Biochemist: The target is an ArnR1-like winged helix-turn-helix domain-containing protein: MIIVNLDLELFRSILVAVKKAPSSIVKNNYSIRFDGVHPTTTDYHIHWLIQEGFLAAIDPEYKDREYDYINIELTPKGRQLLDLLTNQDNFEKARAILEDSAIPMTLDALLSVFMKQ
The starting nanobody, numbered sequentially: QVQLVESGGGLVQAGGSLRLSCAASGRTVDDLYTGWFRQAPGKERDIVAAIDGGGGSTYYADSVKGRFTISRDNAKNTVYLQMNSLKPEDTAVYYCNAIGLDPDTNDIINSWGQGTQVTVSS

This is the structural model for those sequences.
Amino acid sequence: MIIVNLDLELFRSILVAVKKAPSSIVKNNYSIRFDGVHPTTTDYHIHWLIQEGFLAAIDPEYKDREYDYINIELTPKGRQLLDLLTNQDNFEKARAILEDSAIPMTLDALLSVFMKQ
Amino acid sequence: QVQLVESGGGLVQAGGSLRLSCAASGRTVDDLYTGWFRQAPGKERDIVAAIDGGGGSTYYADSVKGRFTISRDNAKNTVYLQMNSLKPEDTAVYYCNAIGLDPDTNDIINSWGQGTQVTVSS
């Protein structure tokens, strides 16, 4: 279980970028970049989404860098998280929960709070 | 809109065991993210253990791993903390916290119990 105390806006931006990319384009972590965000920060968040099962990707056996994912795609669980984070009311509630929660939260735990409705 | 009542605290010798209960009312606990916290005199309130709704994934602070177990009984609407191999440093007031989203009002739930004292004597 990974305890999340991180930037929900960046998670949302990554998920939106993966959804919006044309299906004819092979998506990798190097193609997901945002002005004003260091690439290492973005790659760490992509890695986390893959480890938590929100994204699916291929991790090539032979690579030169710490993060080198290819064929990044949304999973059904990733779609659920995207839908949560792109609803403005739910996004603000999720942020408030993370800011005010004394219990360490994972993205899975956060999603479970909303999806049981 | 959930009320939490802790029980099961008391005085116990080092090496002993206690089981704390957090009984919920007003709504079911099975979809709440529930945690146990403790606060020793002069210290900040620290996380001890947590259990998510749904699948029941658990979290433990390093200081209690292997000694404490969190569990949930949905039929009794109660979350438990089984504390084994107790040490004097486990002495604290133990609090239950539940976090969730009310499905009817869509309001955030973040409720605390009143606490139960655990004292471990040497």
């Amino acid at each position: 279980m990974i305890i999340v105390n991180l930037d929900l806006e960046l998670f949302r931006s990554i998920l939106v970028a993966v959804k919006k990319a044309p299906s004819s384009i092979v998506k990798n972590n190097y193609s997901i970049r945002f002005d004003g965000v260091h690439p290492t920060t973005t790659d760490y968040h992509i890695h986390w989404l893959i480890q938590e099962g929100f994204l699916a990707a291929i991790d090539p056996e032979y690579k030169d860098r710490e993060y080198d994912y290819i064929n990044i795609e949304l999973t059904p669980k990733g779609r659920q998280l995207l839908d949560l984070l792109t609803n403005q009311d739910n996004f603000e509630k999720a942020r408030a929960i993370l800011e005010d929660s004394a219990i360490p939260m994972t993205l899975d735990a956060l999603l479970s709070v909303f999806m049981k409705q | 809109q959930v009320q939490l009542v802790e029980s099961g605290g008391g005085l116990v010798q080092a090496g002993g065991s206690l089981r704390l209960s957090c009984a919920a009312s007003g709504r079911t606990v099975d979809d709440l993210y529930t945690g146990w916290f403790r606060q020793a005199p002069g210290k900040e309130r620290d996380i001890v253990a947590a259990i998510d709704g749904g699948g029941g994934s658990t979290y433990y602070a390093d200081s209690v791993k292997g000694r404490f177990t969190i569990s949930r009984d949905n039929a009794k609407n109660t979350v438990y903390l089984q504390m084994n191999s107790l040490k004097p440093e486990d002495t604290a007031v133990y609090y239950c916290n539940a976090i969730g989203l009310d499905p009817d009002t869509n309001d955030i739930i973040n409720s605390w119990g009143q606490g139960t004292q655990v004292t471990v004597s040497s």

Structural biologist: All structures and binding effects here are computed estimates that only experiments could confirm.

Biochemist: The first step changes the binder's proline 103 to valine, at a CDR3 position without steady target contact. Would that improve our hit?

Structural biologist: No, it's a predicted setback, so the starting design remains our reference. The variant has no reliable pose, leaving the reason unclear.

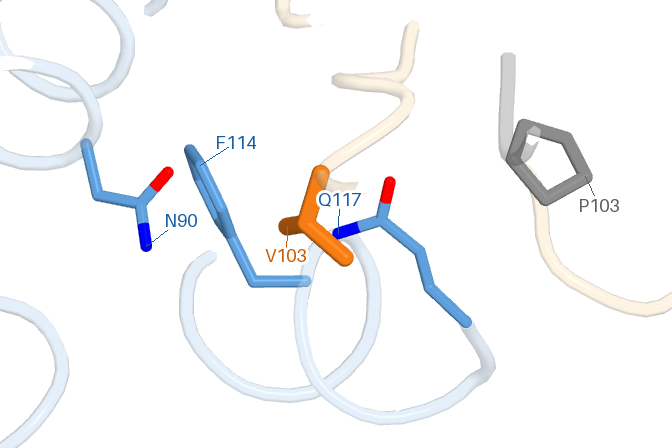
Proline 103 (gray) to valine (orange), overlaid on the earlier pose, with target Asn90, Phe114 and Gln117 (blue). Only one of the repeated predictions is pictured each time, with dashes for its possible hydrogen bonds; the text follows the consensus of the predictions, so the two can differ.

Biochemist: Would proline 103 to tyrosine bind better or worse?

Structural biologist: Better, by prediction, and it becomes the reference. Tyr103 packs against target Lys116, its ring probably reaching far enough to lie along the lysine's hydrocarbon stem.

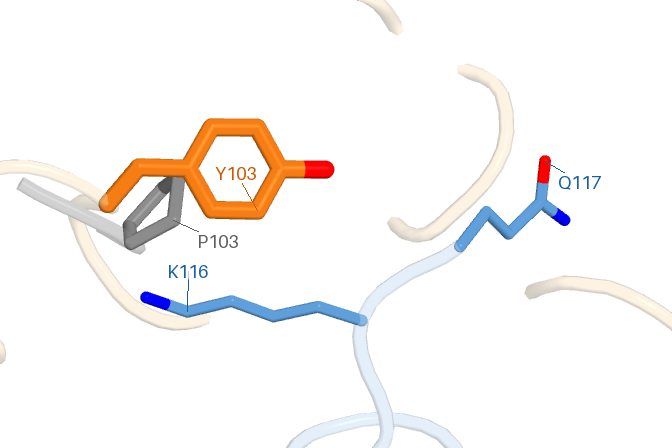
Proline 103 to tyrosine, with target Lys116 and Gln117.

Biochemist: In CDR3, Leu101 packs against target Phe114 and Asn110 grazes target Asp100. Does leucine 101 to tyrosine, with asparagine 110 to aspartate, strengthen binding?

Structural biologist: No, predicted binding gets much weaker, and no convincing pose emerges. The ring may crowd Phe114, or the new acid may repel Asp100; this step can't separate them.

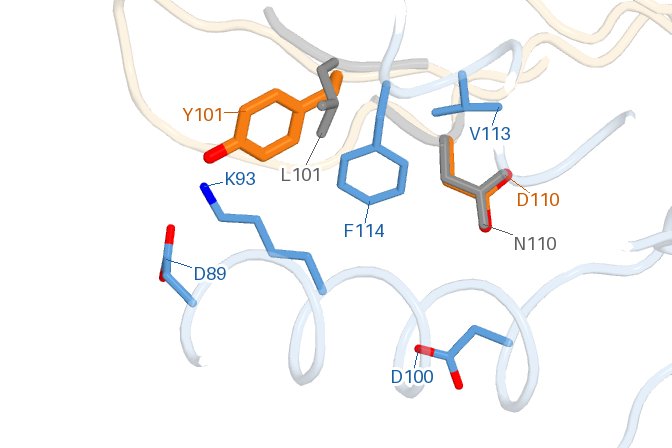
Leucine 101 to tyrosine and asparagine 110 to aspartate, overlaid on the earlier pose, with target Asp100 and Phe114.

Biochemist: Would leucine 101 to lysine, alone, be an improvement?

Structural biologist: No, a large predicted setback, again without a dependable pose. The hydrophobic surface around target Phe114 probably tolerates a charge poorly.

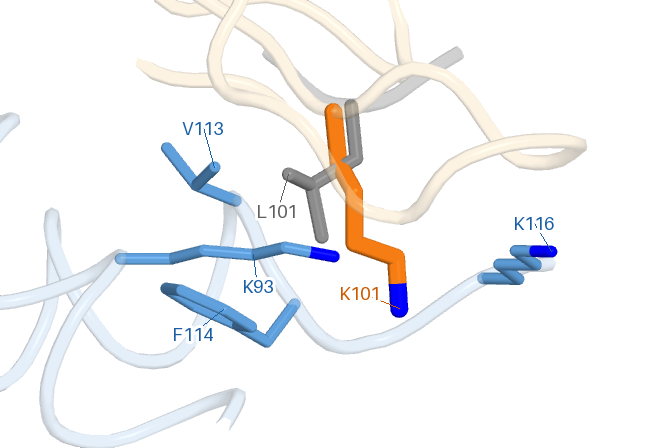
Leucine 101 to lysine, overlaid on the earlier pose, with target Lys93, Val113 and Phe114.

Biochemist: In CDR2, Gly53 brushes target Ser112 and Tyr59 rests on target Pro104. Better or worse with glycine 53 to aspartate and tyrosine 59 to arginine?

Structural biologist: Far worse in the model, with no trustworthy pose. Aspartate may not fit where glycine does, but either substitution could be responsible.

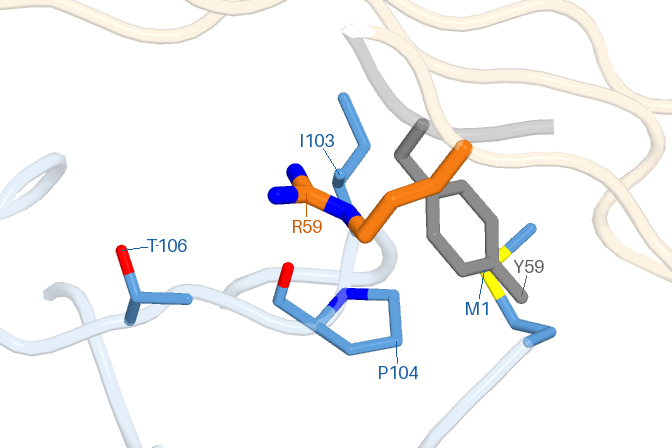
Tyrosine 59 to arginine, with target Ile103, Pro104 and Thr106.

Biochemist: Does tyrosine 103 to serine, replacing the ring against target Lys116, strengthen binding?

Structural biologist: No, computed binding gets weaker, although the binder's Tyr59 picks up target Ile2. Serine makes no steady contact and seems too short to reach Lys116.

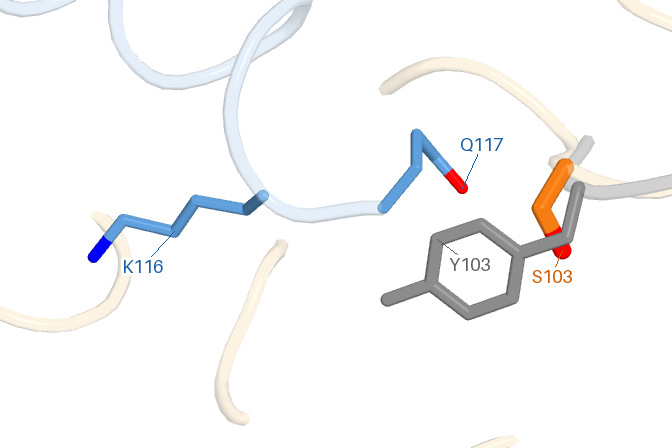
Tyrosine 103 to serine, with target Lys116 and Gln117.

Biochemist: Would tyrosine 103 to leucine improve on the reference?

Structural biologist: No, it's a predicted setback. Leucine only skims target Phe114 and Lys116, suggesting that hydrophobicity can't replace the ring's reach and flat face.

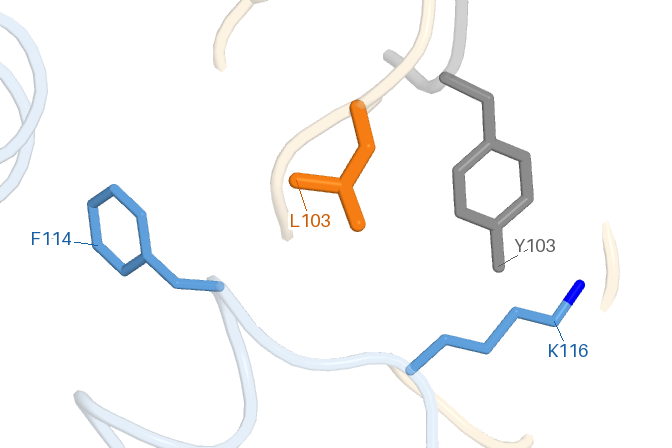
Tyrosine 103 to leucine, with target Phe114 and Lys116.

Biochemist: Asp52 in CDR2 packs against target Ala109, and Asn106 in CDR3 makes a backbone hydrogen bond to target Lys93. How would aspartate 52 to asparagine, with asparagine 106 to lysine, compare?

Structural biologist: Better than the reference, by prediction, so both carry forward. Those contacts persist and Tyr59 gains target Ile2, though Lys106 sits near the like charge of target Lys116. Removing an acid near target Asp108 might help, but neither substitution is isolated.

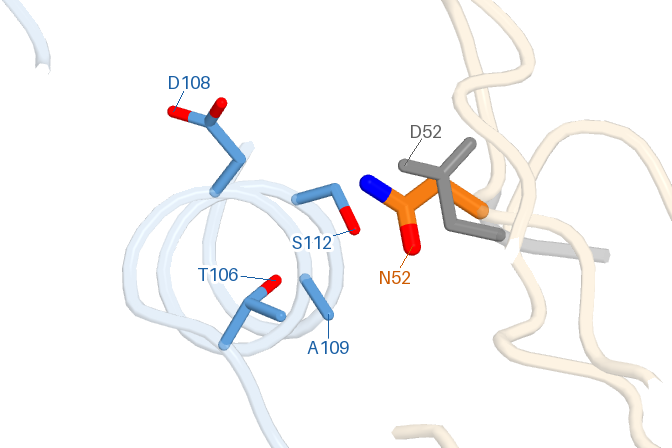
Aspartate 52 to asparagine, with target Asp108, Ala109 and Ser112.

Biochemist: Does tyrosine 103 to glutamate, beside target Lys116, strengthen binding?

Structural biologist: No, predicted binding gets much weaker, and the pose becomes uncertain. A salt bridge might seem plausible, but ring packing apparently matters more than opposite charge.

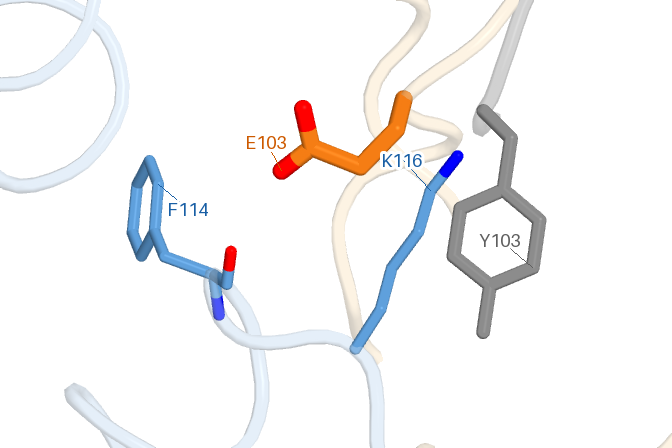
Tyrosine 103 to glutamate, overlaid on the earlier pose, with target Phe114 and Lys116.

Biochemist: Ile99 in CDR3 packs against target Ser101 and Ile103. Would isoleucine 99 to glutamine improve our hit?

Structural biologist: No, it's a large computed setback. Glutamine keeps both contacts and hydrogen-bonds to Ser101; other contacts appear elsewhere, while the binder's Ile108 loses target Lys93. Burying an amide in hydrophobic surroundings probably costs more than the bond repays.

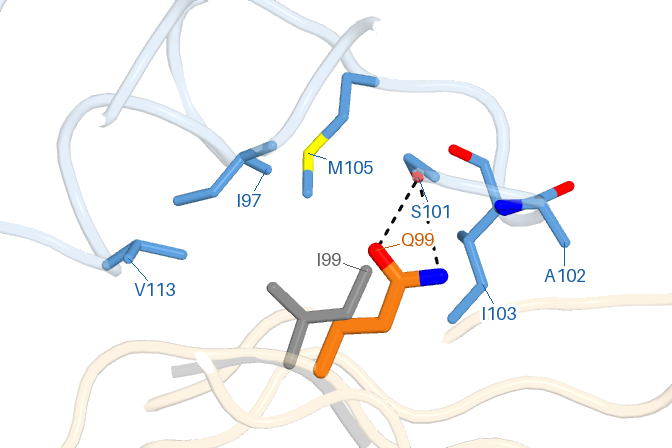
Isoleucine 99 to glutamine, with target Ile97, Ser101 and Ile103.

Biochemist: Would leucine 101 to isoleucine, against target Phe114, bind better or worse?

Structural biologist: Neither; the prediction is about the same, so leucine stays. Isoleucine touches target Val113 as well as Phe114, and either aliphatic shape seems to fit.

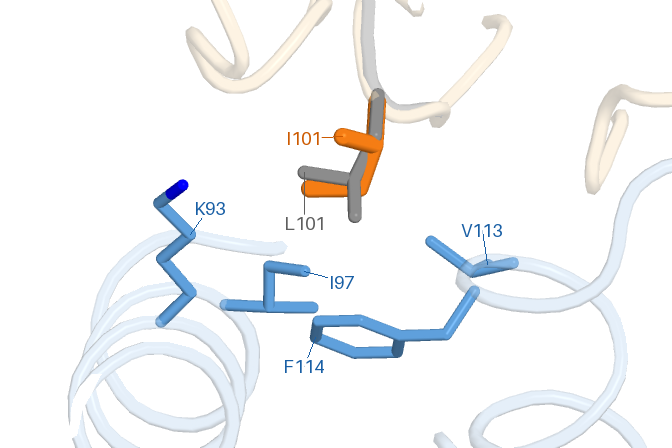
Leucine 101 to isoleucine, with target Val113 and Phe114.

Biochemist: Asn52 touches target Ala109, while Gly54 has no steady partner. Does asparagine 52 to tyrosine, with glycine 54 to serine, strengthen binding?

Structural biologist: No, modelled binding gets much weaker. Tyr52 still meets Ala109 and Ser54 finds no partner, but the pose shifts: Tyr59 loses target Ile2, and the binder's Asn97 loses target Ile103. Added bulk or lost glycine flexibility could be responsible.

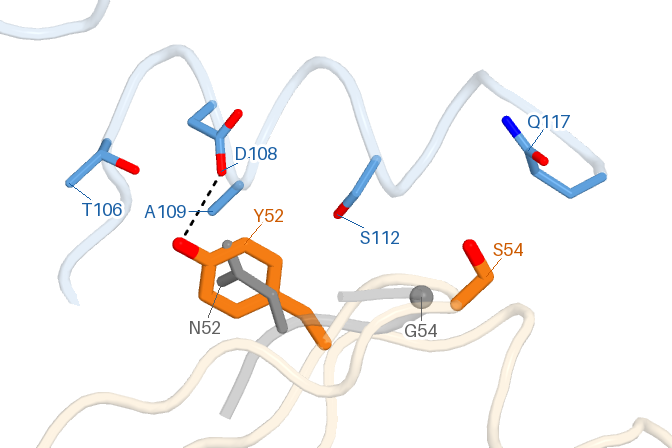
Asparagine 52 to tyrosine and glycine 54 to serine, with target Asp108, Ala109 and Ser112.

Biochemist: Leu101 meets target Phe114, and Lys106 bonds to target Lys93. Would leucine 101 to isoleucine, with lysine 106 to tyrosine, be an improvement?

Structural biologist: No, it's predicted to be a lateral change, and the reference stands. Ile101 keeps Phe114, while Tyr106 keeps the backbone bond and packs against Lys93. That bond survives different side chains, which may explain the tolerance.

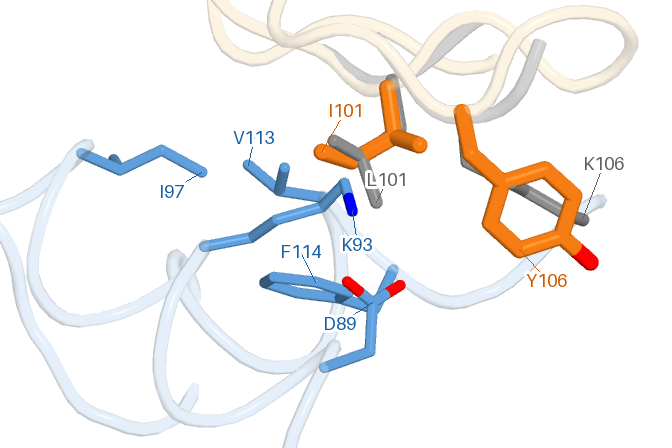
Leucine 101 to isoleucine and lysine 106 to tyrosine, with target Lys93 and Phe114.

Biochemist: Tyr33 in CDR1 packs against target Ile103, Pro104, Met105 and Ala109, and hydrogen-bonds to Pro104's backbone. Tyr59 touches target Ile2 and Pro104. Better or worse with tyrosine 33 to leucine, tyrosine 59 to arginine, leucine 101 to isoleucine and lysine 106 back to asparagine?

Structural biologist: Far better, by prediction, making this the reference. Leu33 sits among target Ile103, Met105, Ala109 and Val113. Arg59 takes over the bond to Pro104's backbone and packs against target Thr106. Ile101 touches target Lys93, Val113 and Phe114, while Asn106 keeps its backbone bond and adds a hydrogen bond to target Asp89. Gly53 gains a backbone bond to target Ser112.

Leucine and arginine may divide Tyr33's packing and bonding jobs between them, though no single substitution can take the credit. Arginine's earlier poor showing could reflect the accompanying Asp53, or Tyr33 already holding that bond.

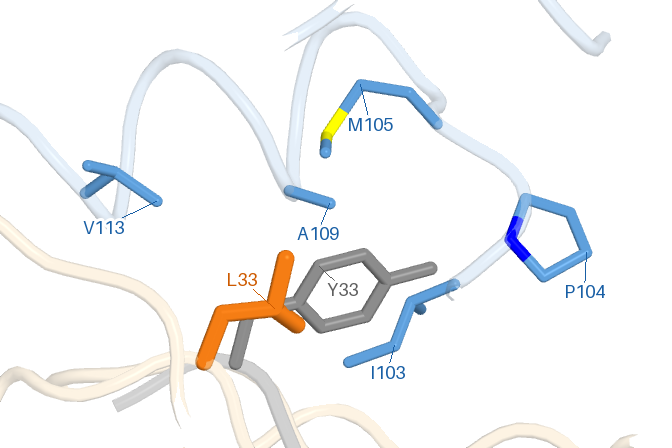
Tyrosine 33 to leucine, with target Ile103, Met105, Ala109 and Val113.

Biochemist: Asp31 in CDR1 only grazes the target's tail, from Ser112 to Gln117. Does aspartate 31 to tyrosine strengthen binding?

Structural biologist: No, predicted binding stays about the same, so aspartate remains. Tyr31 packs against Gln117 and the binder's Tyr103 bonds to target Phe114's backbone, but these contacts may be too peripheral to matter.

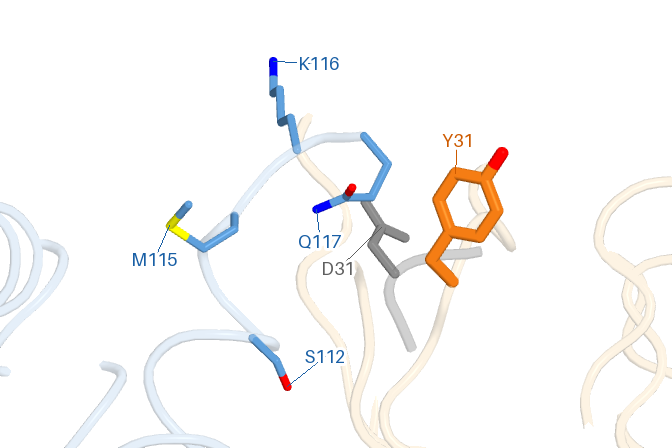
Aspartate 31 to tyrosine, with target Lys116 and Gln117.

Biochemist: Ala50 lightly touches target Ile103. Would alanine 50 to isoleucine improve our hit?

Structural biologist: No, it's a lateral change in the model, so alanine stays. Ile50 packs against Ile103, which is perhaps well enough covered already.

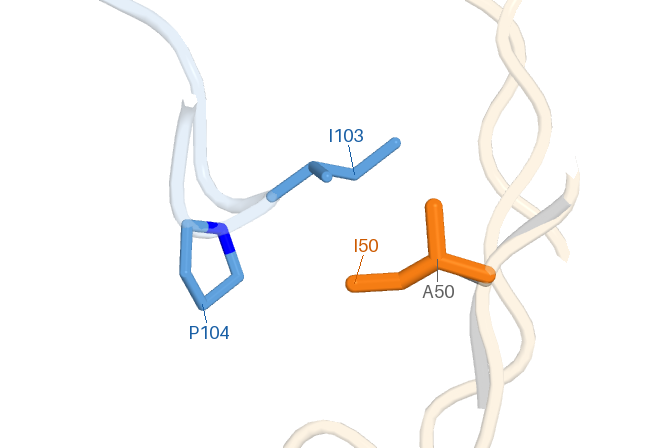
Alanine 50 to isoleucine, with target Ile103 and Pro104.

Biochemist: Which design is best overall?

Structural biologist: The one carrying Leu33, Asn52, Arg59, Ile101 and Tyr103, predicted to bind far better than the start, with a confidently modelled interface: QVQLVESGGGLVQAGGSLRLSCAASGRTVDDLLTGWFRQAPGKERDIVAAINGGGGSTRYADSVKGRFTISRDNAKNTVYLQMNSLKPEDTAVYYCNAIGIDYDTNDIINSWGQGTQVTVSS

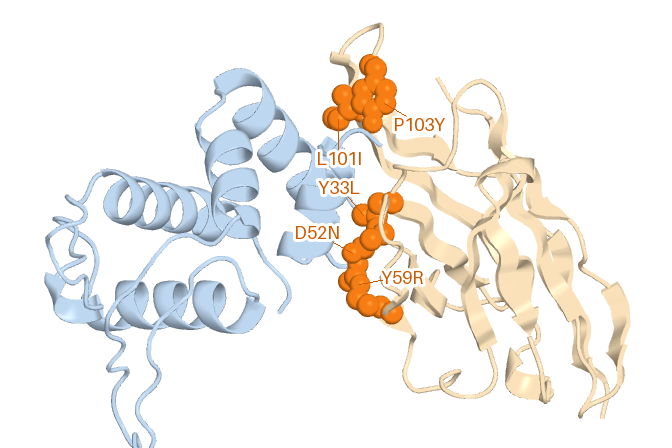
The final complex, with the target pale blue, the binder pale orange and side chains that differ from the start as orange spheres.

Biochemist: What does this target want from a binder?

Structural biologist: The predictions favor hydrophobic cover for the target's Ala102 to Met105 loop and nearby Ile97, Ala109, Val113 and Phe114. The binder supplies aliphatic side chains at 33, 99, 101 and 108, backed by framework Phe37, Ile47 and Trp112. They also favor tyrosine at binder position 103, against target Lys116. Around that packing, the best model has a compact, neutral Asn52 and hydrogen bonds from Arg59, Gly53 and Asn106 to target Pro104, Ser112, Asp89 and Lys93.

In the binder, they argue against glutamine at 99, lysine at 101, and small, aliphatic or acidic replacements for Tyr103. Enlarging positions 52 to 54 looks risky, though that evidence comes only from combined substitutions, and extra contacts at 31 or 50 bring no predicted gain.